# An antibody interface on the acidic helices of TSI2

An aspartate, reached by arginines from two different loops of the starting antibody, lay amid an acidic, helical site on TSI2 from *Pseudomonas aeruginosa*. All structures and outcomes described here were computed, and none was measured.

Target sequence: MGSSHHHHHHSSGLVPRGSHMMNLKPQTLMVAIQCVAARTRELDAQLQNDDPQNAAELEQLLVGYDLAADDLKNAYEQALGQYSGLPPYDRLIEEPAS

Starting antibody Fv: VH: QVQLQQSGPGLVKPSGTLSLTCAVSGASVAGDYSSSWVRQSPGRGLEWIGGIRNSGRKLYSPSLKSRVTMSVDQPKNQFSLHLTSVTAADTAVYYCARERHGLDYWGQGTLVTVSS VL: DIQLTQSPSSLSVSVGDRVTITCRASQAILYLLAWYQQKPGKAPKLLLYAASSLASGVPSRFSGSGSGTDFTLTISSLQPEDFATYYCQHLAGSRFFGGGTKVEIK

Here is the predicted structure of the unmutated complex.
């Protein structure tokens, strides 16, 4: 399985392809962006403890979430060019008011 | 385009404090990345000093953390390094860098010499 | 702390050669490894991140592979501008660098 290559973000040894691009619906992108942002905040909070259990594992997860966030942001910016009425990316990643 | 411009004195007395500032243009220092410092000396190669994530979480190299302080000045779009109690072993070229999955933008470097 | 060992420490090669540089981690780091190129008097330049993802503007002759503890940087056909020192760095905690591999003209 192969990949069309993209300049800003794209695949590792996992795989993609061709003139057929999979497009996620804007609603799916928004939900995924918000989930990744929320989980990133949780991981950061866990790592701020003086002696967190599994710190190396948590740090590796956090960096993986940062990678996913980049891919999702780039996909969402393309969706902003295709659809009117979508909120700006920064609005999606805002922490909810307590 | 993103650029990092370093400033700060290139000569520091032993036992003093090394202080450097990195000015960011073309992006916000509060963006979705970390602000990092690295140094390089002939005997030790590249050495990561530490960084600050956009969340405010700081991580310092274990060998330096007792002497290192880093900070971000959002209004000036700058971030800074302070290293206390310096000795000749701290003589190196110091780089600021932006980290987003790796250190993707670097300052030009500042040679800091610790000498009387 | 996770240490990185690069090999070889230096290579003498010719333009057009295929170059392979390895980086071994003392503990598993999955894919959280970056590669940098540095020329004398210049700051390092990011080539690859996440083991195999090409940084913006980096020519496709550079590629990376590996996961866990063993990683490689490959230059498929060396160009004159590729003579430089190459470093790996992990992002699993304290961001340590490897010791470097100098690639020089034969």
């Amino acid at each position: 399985m192969g990949s069309s290559h993209h300049h800003h973000h794209h695949s590792s040894g996992l795989v993609p392809r061709g003139s057929h691009m999979m497009n996620l619906k804007p609603q799916t992108l928004m939900v995924a962006i918000q989930c990744v942002a929320a989980r990133t905040r949780e991981l950061d909070a866990q790592l701020q403890n003086d002696d967190p259990q599994n710190a190396a594992e948590l740090e590796q997860l956090l960096v993986g979430y940062d990678l996913a966030a980049d891919d999702l942001k780039n996909a969402y910016e393309q969706a902003l060019g295709q659809y009117s009425g979508l909120p700006p990316y920064d609005r999606l990643i805002e922490e909810p008011a307590s | 385009q993103v650029q990092l411009q370093q400033s700060g004195p290139g000569l520091v007395k032993p036992s003093g404090t090394l202080s450097l500032t990195c000015a960011v243009s073309g992006a916000s220092v509060a963006g979705d990345y970390s602000s990092s410092w690295v140094r390089q000396s002939p005997g030790r190669g590249l050495e990561w000093i530490g960084g600050i994530r956009n969340s405010g979480r700081k991580l310092y190299s274990p060998s330096l953390k007792s002497r290192v302080t880093m900070s971000v000045d959002q209004p000036k779009n700058q971030f800074s390094l302070h290293l206390t109690s310096v000795t000749a072993a701290d003589t190196a070229v110091y780089y600021c860098a932006r980290e987003r999955h790796g250190l993707d933008y670097w300052g030009q470097g500042t040679l800091v010499t610790v000498s009387s | 702390d996770i240490q990185l060992t690069q090999s070889p420490s230096s290579l003498s090669v010719s333009v057009g050669d295929r170059v392979t540089i390895t980086c071994r981690a003392s503990q598993a780091i999955l894919y959280l490894l970056a590669w940098y190129q540095q020329k004398p008097g210049k700051a390092p330049k990011l080539l690859l991140y996440a083991a195999s993802s090409l940084a913006s503007g980096v020519p496709s002759r550079f590629s990376g592979s590996g996961s866990g503890t063993d990683f490689t940087l490959t230059i498929s056909s060396l160009q004159p501008e590729d003579f430089a020192t190459y470093y790996c760095q992990h992002l699993a905690g304290s961001r340590f660098f490897g010791g470097g591999t100098k690639v020089e003209i034969k």

Binder residues carry H: for the heavy chain or L: for the light chain and are numbered sequentially along each; target residues have no prefix. That aspartate, Asp66, formed salt bridges with H:Arg53 and H:Arg100. On one side, H:Arg53 and H:Arg57 shared Asp44, and on the other, H:Arg100 and H:His101 met Asp70. The light chain covered Gln60, Val63 and Leu67, and both chains reached Glu59. Each trial was compared with the parent sequence, the best design up to that point, and mutations were carried forward only where stated.

## CDR-H3 and its surroundings

The first trial changed H:His101 to Pro, and the predicted consequence was stronger binding. The histidine had rested against Asp66, Leu67 and Asp70, hydrogen bonding to the last. Proline gave up Asp70 and reached Val63, while the pose shifted and H:Arg100 lost its salt bridge to Asp66. A rigid, nonpolar ring may have suited the hydrophobic surface of Val63 and Leu67. The proline was carried forward.

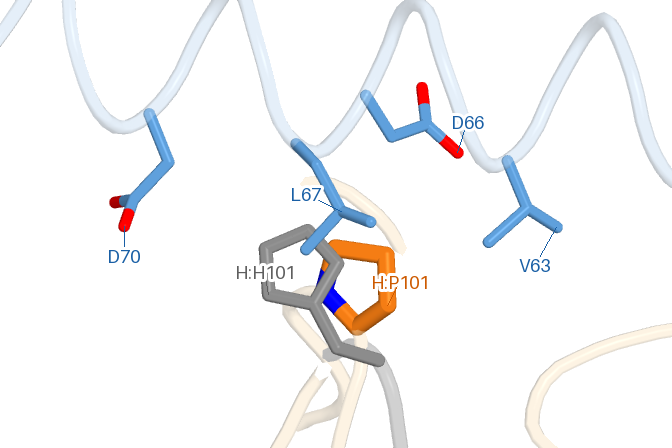
H:His101 to Pro, with the old side chain in gray, the new in orange, and the target's Val63, Asp66, Leu67 and Asp70 in blue. These views use one predicted model apiece and draw its polar contacts as dashes; the text follows the consensus of the predictions, so the two can differ.

Our model estimated that H:Tyr33 to His, L:Ile29 to Leu and L:Ser52 to Ala together left binding about the same. In CDR-H1, histidine lost the tyrosine's hydrogen bond to the Asp70 backbone. Either residue at L:29 only grazed Gln60, and neither at L:52 held a lasting contact. The parent sequence was retained.

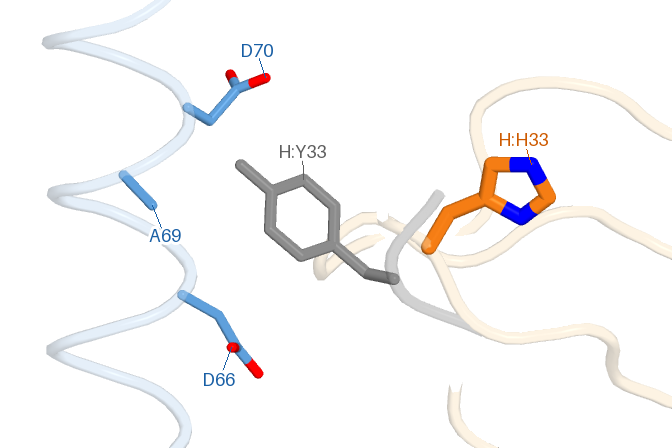
H:Tyr33 to His beside Asp66, Ala69 and Asp70.

L:His90 to Gln, applied in CDR-L3, yielded a binder predicted to be roughly equivalent to the parent sequence. A marginal contact with Gln60 disappeared and the pose shifted, suggesting that this contact had contributed little.

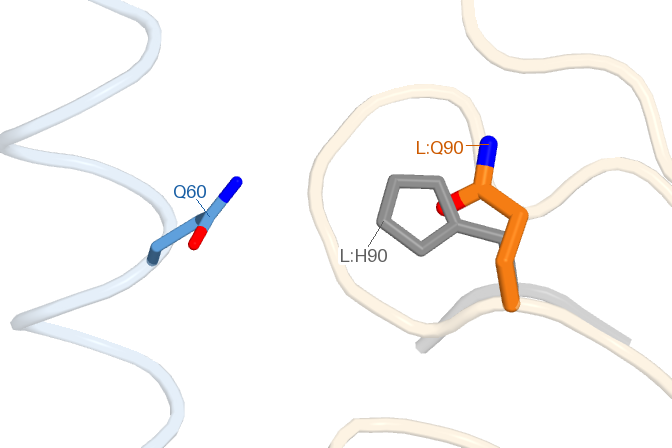
L:His90 to Gln near Gln60.

The next trial combined H:Arg100 to Tyr, H:Pro101 to Thr and L:Leu54 to His, with much weaker binding as the computed consequence. The variant could not be placed reliably on the target. Removing the arginine's salt bridge to Asp70 and the proline's packing was a plausible cause, since L:Leu54 had made no stable contact, but the effects could not be separated.

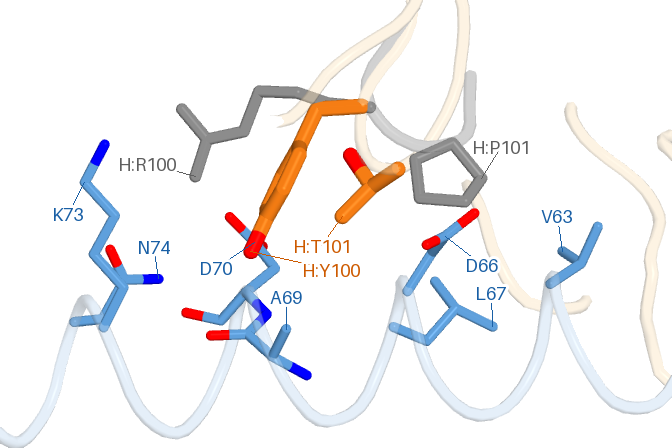
H:Arg100 to Tyr and H:Pro101 to Thr, laid onto the earlier pose beside Val63, Asp66, Leu67 and Asp70.

Our model estimated that H:Tyr33 to His, H:Gly102 to Gln and H:Leu103 to Glu jointly boosted binding. Where glycine had made no lasting contact, glutamine lay against Asp70, hydrogen bonded to it through its backbone, and also bonded to Asp71 and Asn74. An amide, both donor and acceptor, plausibly suited this polar patch. H:His33 brushed Lys73 instead of bonding to Asp70, and H:103 remained without a stable contact. In the shifted pose, H:Ser55 settled against Asp44 and H:Pro101 left Val63. All three mutations entered the parent sequence, although this trial could not apportion the credit.

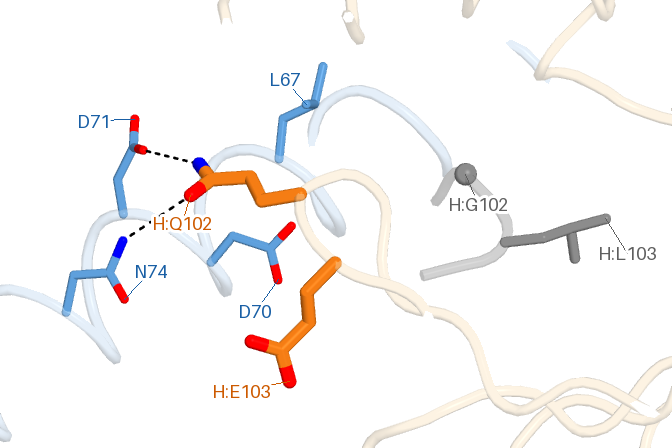
H:Gly102 to Gln and H:Leu103 to Glu near Leu67, Asp70, Asp71 and Asn74, with the old binder laid onto the new pose.

## CDR-H2 and the surface from Asp44 to Asn74

H:Arg53 to His, applied to this binder, yielded a much looser predicted complex. The CDR-H2 arginine had packed against Asp44 and Leu62 while forming salt bridges to Asp44 and Asp66; histidine reached only Asp66, through packing and a hydrogen bond. Glu59 also exchanged its partner H:Arg57 for L:Arg95. Shorter and mostly neutral, histidine probably could not span the aspartates or offset their charge.

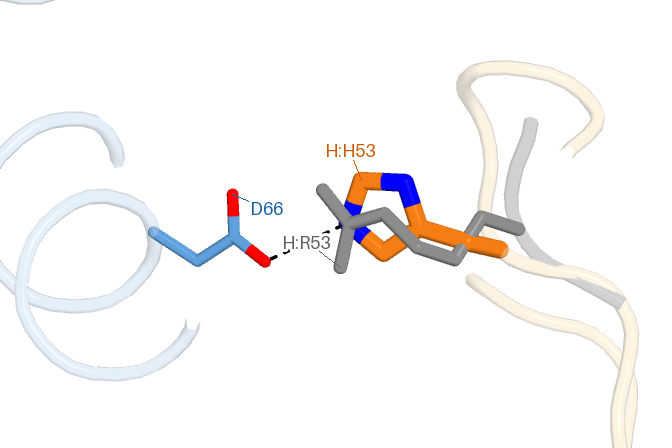
H:Arg53 to His beside Asp66, with the old binder laid onto the new pose.

The modelled consequence of H:Arg57 to Gly, L:Tyr49 to Ser and L:Leu91 to Ala was greatly weakened binding. Glycine merely skimmed Gln48, whereas arginine had lain along Asp44, Leu47 and Gln48 and paired with the charges of Asp44 and Glu59. Serine gave up most of the framework tyrosine's contact with Leu67, and L:91 stayed at the margin of Val63. Both losses of packing may have mattered, and new light-chain bonds to Glu59 did not compensate.

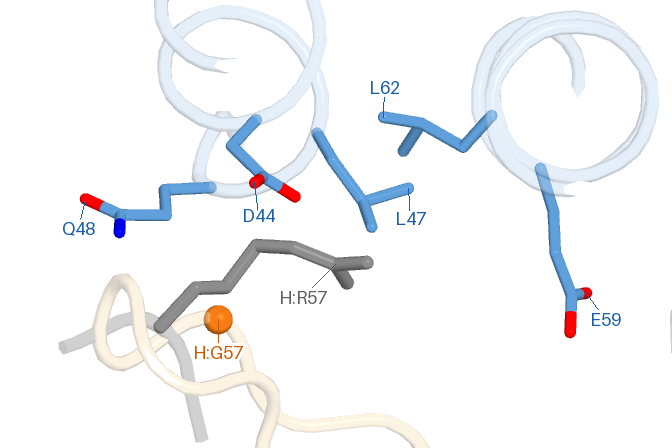
H:Arg57 to Gly among Asp44, Leu47, Gln48, Glu59 and Leu62.

Our model estimated that H:Arg53 to Leu, H:Gln102 to Trp and L:Tyr49 to Gly sharply diminished binding. No dependable pose emerged, so the new contacts were unknown. The mutations removed the charge between Asp44 and Asp66, the amide beside Asp71 and Asn74, and the ring over Leu67, and none could be blamed individually.

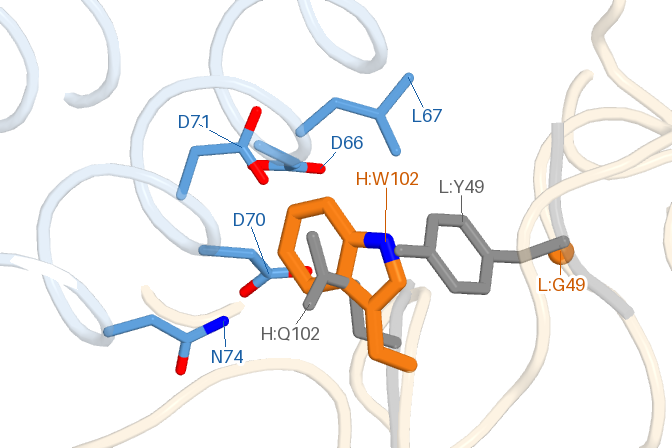
H:Gln102 to Trp and L:Tyr49 to Gly, laid onto the earlier pose near Leu67, Asp70, Asp71 and Asn74.

H:Gln102 to Gly, applied alone, yielded a binder expected to hold the target more loosely. The position lost its contacts with Asp70, Asp71 and Asn74, and H:Arg100 traded packing against Asp70 for a hydrogen bond to Asn74. This reversion indicated that the glutamine made a contribution of its own.

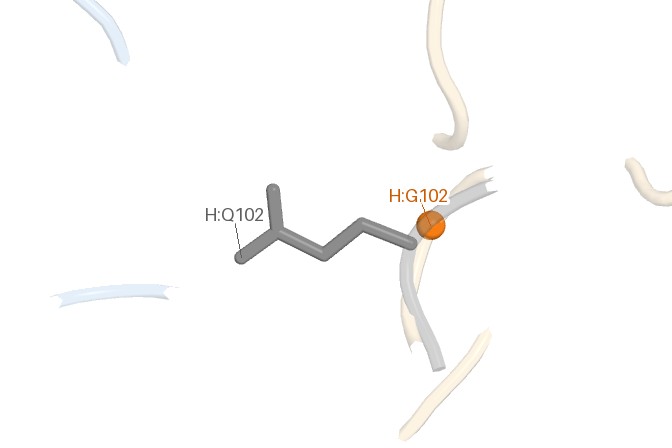
H:Gln102 to Gly, with the old binder laid onto the new pose and no target residue close enough to draw.

## Around Leu67 and the aspartates

For L:Tyr31 to Asp, in CDR-L1, the predicted consequence was strengthened binding. The tyrosine by then only grazed Leu67, and the aspartate made no persistent contact, so the contacts did not explain the gain. The mutation became part of the parent sequence.

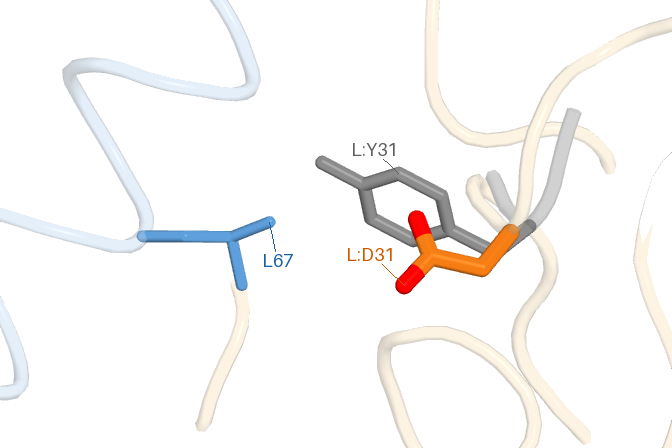
L:Tyr31 to Asp near Leu67.

By our model's estimate, H:Arg57 to Tyr, H:Gln102 to Lys and L:Ala50 to Val greatly diminished binding. Tyrosine lay against Asp44, Ala45 and Gln48 but could not replace the salt bridges to Asp44 and Glu59. Lysine, despite its positive charge, only brushed Leu67, Asp70 and Asp71, while valine kept the alanine's contact with Leu67. The lost polar bonds were a likely cause, though H:Asp32 also came near the like-charged Asp90.

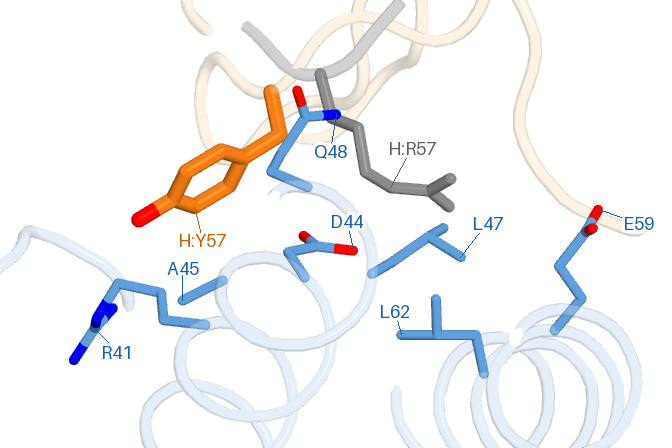
H:Arg57 to Tyr among Asp44, Ala45, Leu47, Gln48 and Glu59.

H:Arg53 to Tyr, introduced singly, yielded a far looser binder in the prediction. No trustworthy pose was obtained. Like histidine and leucine before it, tyrosine lacked a full positive charge, which suggested that bulk could not replace an arginine between Asp44 and Asp66.

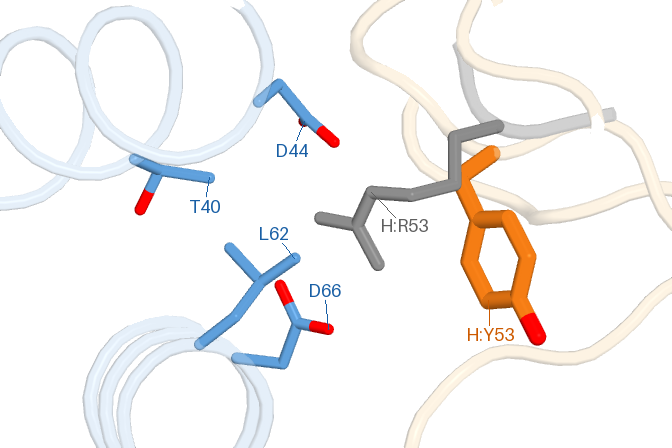
H:Arg53 to Tyr, laid onto the earlier pose beside Thr40, Asp44, Leu62 and Asp66.

The computed consequence of H:Arg100 to Lys was weaker binding. In this parent sequence, arginine packed against and formed salt bridges with both Asp66 and Asp70, and hydrogen bonded to the Asp66 backbone. Lysine held only Asp70 and sat near the positive Lys73. Charge alone seemed insufficient, perhaps because engaging both aspartates required the broad guanidinium group.

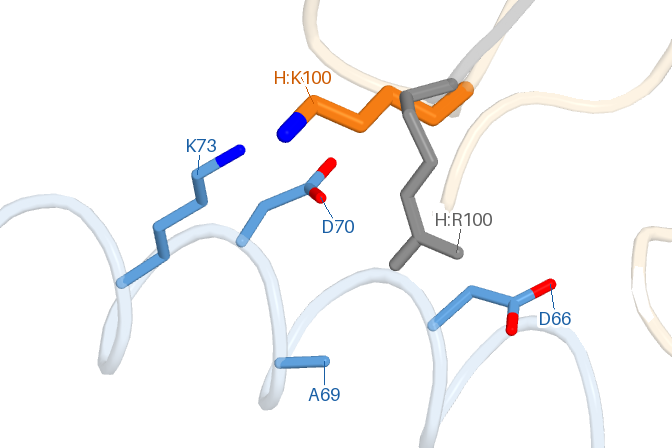
H:Arg100 to Lys beside Asp66, Ala69, Asp70 and Lys73.

## CDR-L3 and CDR-H3

Our model estimated that L:Ala92 to Arg diminished binding. Both residues rested against Glu59 and Gln60, and the arginine gained no salt bridge from its acidic neighbour. L:Leu91 added packing against Val63, so the contacts left the decline unexplained.

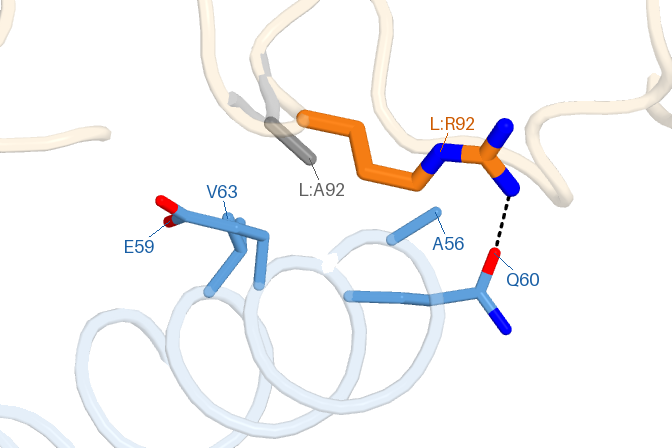
L:Ala92 to Arg near Ala56, Glu59, Gln60 and Val63.

H:Arg100 to Asp, applied to the same parent sequence, yielded a much looser modelled complex. The position lost its hold on Asp66 and Asp70, probably through repulsion between carboxylates. The pose shifted, bringing CDR-L1 onto Ala56 and Glu57, separating H:Asp32 from Lys73 and Ile93, and breaking the backbone bond from H:Gln102 to Asp70.

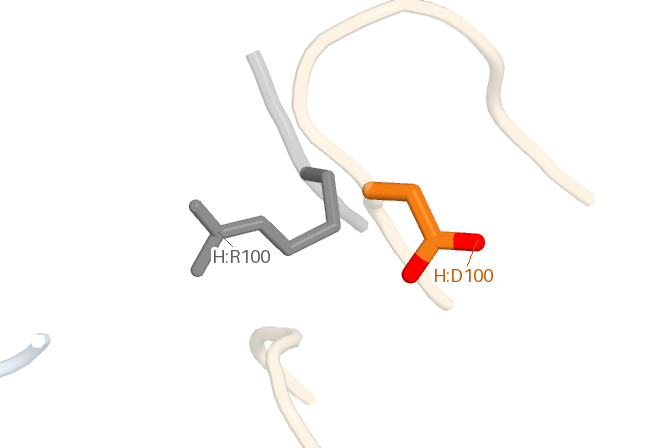
H:Arg100 to Asp, with the old binder laid onto the new pose and no target residue near enough to show.

The expected consequence of L:Gly93 to Arg was greatly weakened binding. Glycine had scarcely reached Glu59; arginine pressed against it without forming a salt bridge. L:Leu30 and L:Ala92 lost their packing against Gln60, as did H:Arg100 against Asp66, suggesting that the added bulk disturbed the wider fit.

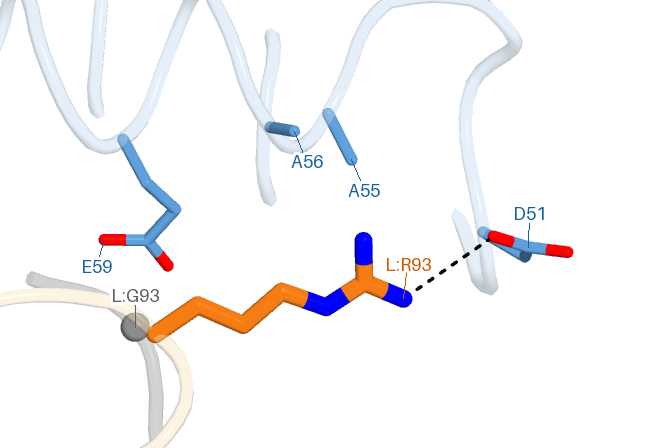
L:Gly93 to Arg near Asp51, Ala55, Ala56 and Glu59.

Our model estimated that L:Gly93 to Ala reduced binding. Alanine also met Glu59, but L:Ala92 lost its packing against Glu59 and Gln60, and L:Ala50 against Leu67. Even a methyl group carried a cost, though less than arginine, which pointed to limited room or a backbone shape favoring glycine.

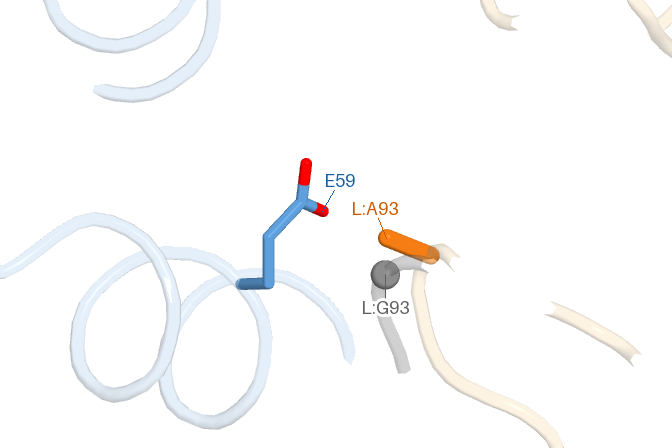
L:Gly93 to Ala beside Glu59.

H:Glu103 to Leu, applied alone, yielded a binder predicted to be far looser. Neither residue touched the target consistently, yet H:Arg53 and H:Ser55 no longer packed against Asp44, and H:Arg100 lost its bond to the Asp66 backbone and approached Lys73. The glutamate therefore appeared to act indirectly, possibly by organizing CDR-H3.

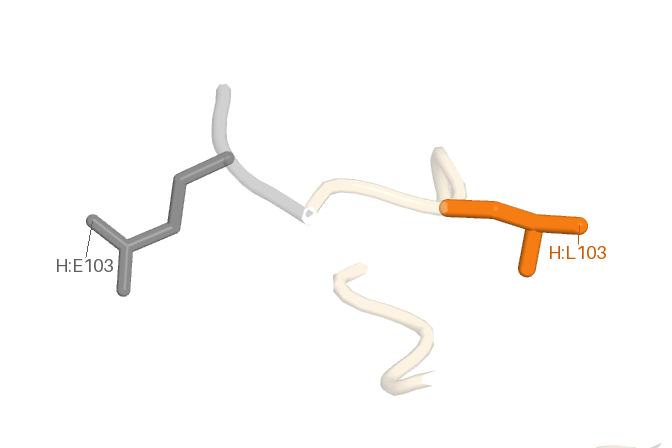
H:Glu103 to Leu, with the old binder laid onto the new pose and no target residue within drawing range.

## The interface as a whole

The best design carried H:Tyr33 to His, H:His101 to Pro, H:Gly102 to Gln, H:Leu103 to Glu and L:Tyr31 to Asp, and was predicted to bind far better than the starting antibody.

Final sequence: VH: QVQLQQSGPGLVKPSGTLSLTCAVSGASVAGDHSSSWVRQSPGRGLEWIGGIRNSGRKLYSPSLKSRVTMSVDQPKNQFSLHLTSVTAADTAVYYCARERPQEDYWGQGTLVTVSS VL: DIQLTQSPSSLSVSVGDRVTITCRASQAILDLLAWYQQKPGKAPKLLLYAASSLASGVPSRFSGSGSGTDFTLTISSLQPEDFATYYCQHLAGSRFFGGGTKVEIK

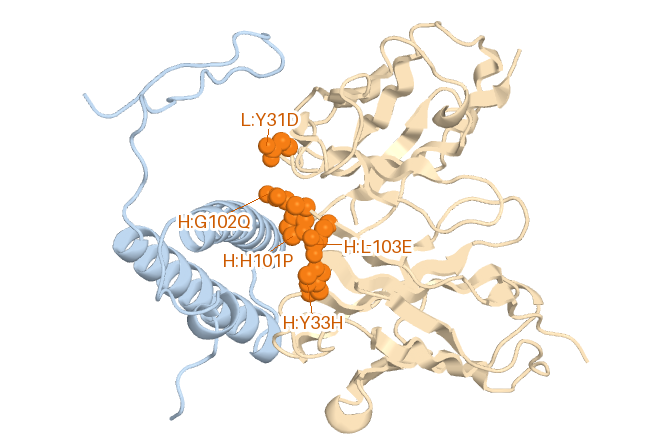
The final complex, with TSI2 in pale blue, the binder in pale orange and the side chains that differ from the start as orange spheres.

The predictions favored arginines that each spanned neighbouring carboxylates: H:Arg53 for Asp44 and Asp66, H:Arg100 for Asp66 and Asp70, and H:Arg57 for Asp44 and Glu59, although the last was changed only in combination. In CDR-H3 they also favored proline at H:101 against Asp66 and Leu67, a hydrogen-bonding glutamine at H:102, and glutamate at H:103 despite its lack of direct contact. The light chain covered Gln60, Val63 and Leu67 with largely nonpolar side chains, and fared best in the model with alanine at L:92, glycine at L:93 and aspartate at L:31. The predictions argued against replacing the bridging arginines, even with lysine at H:100, and against enlarging CDR-L3 side chains beside Glu59. On this acidic target, they favored positive charge where it could form salt bridges, and did not reward simply adding more.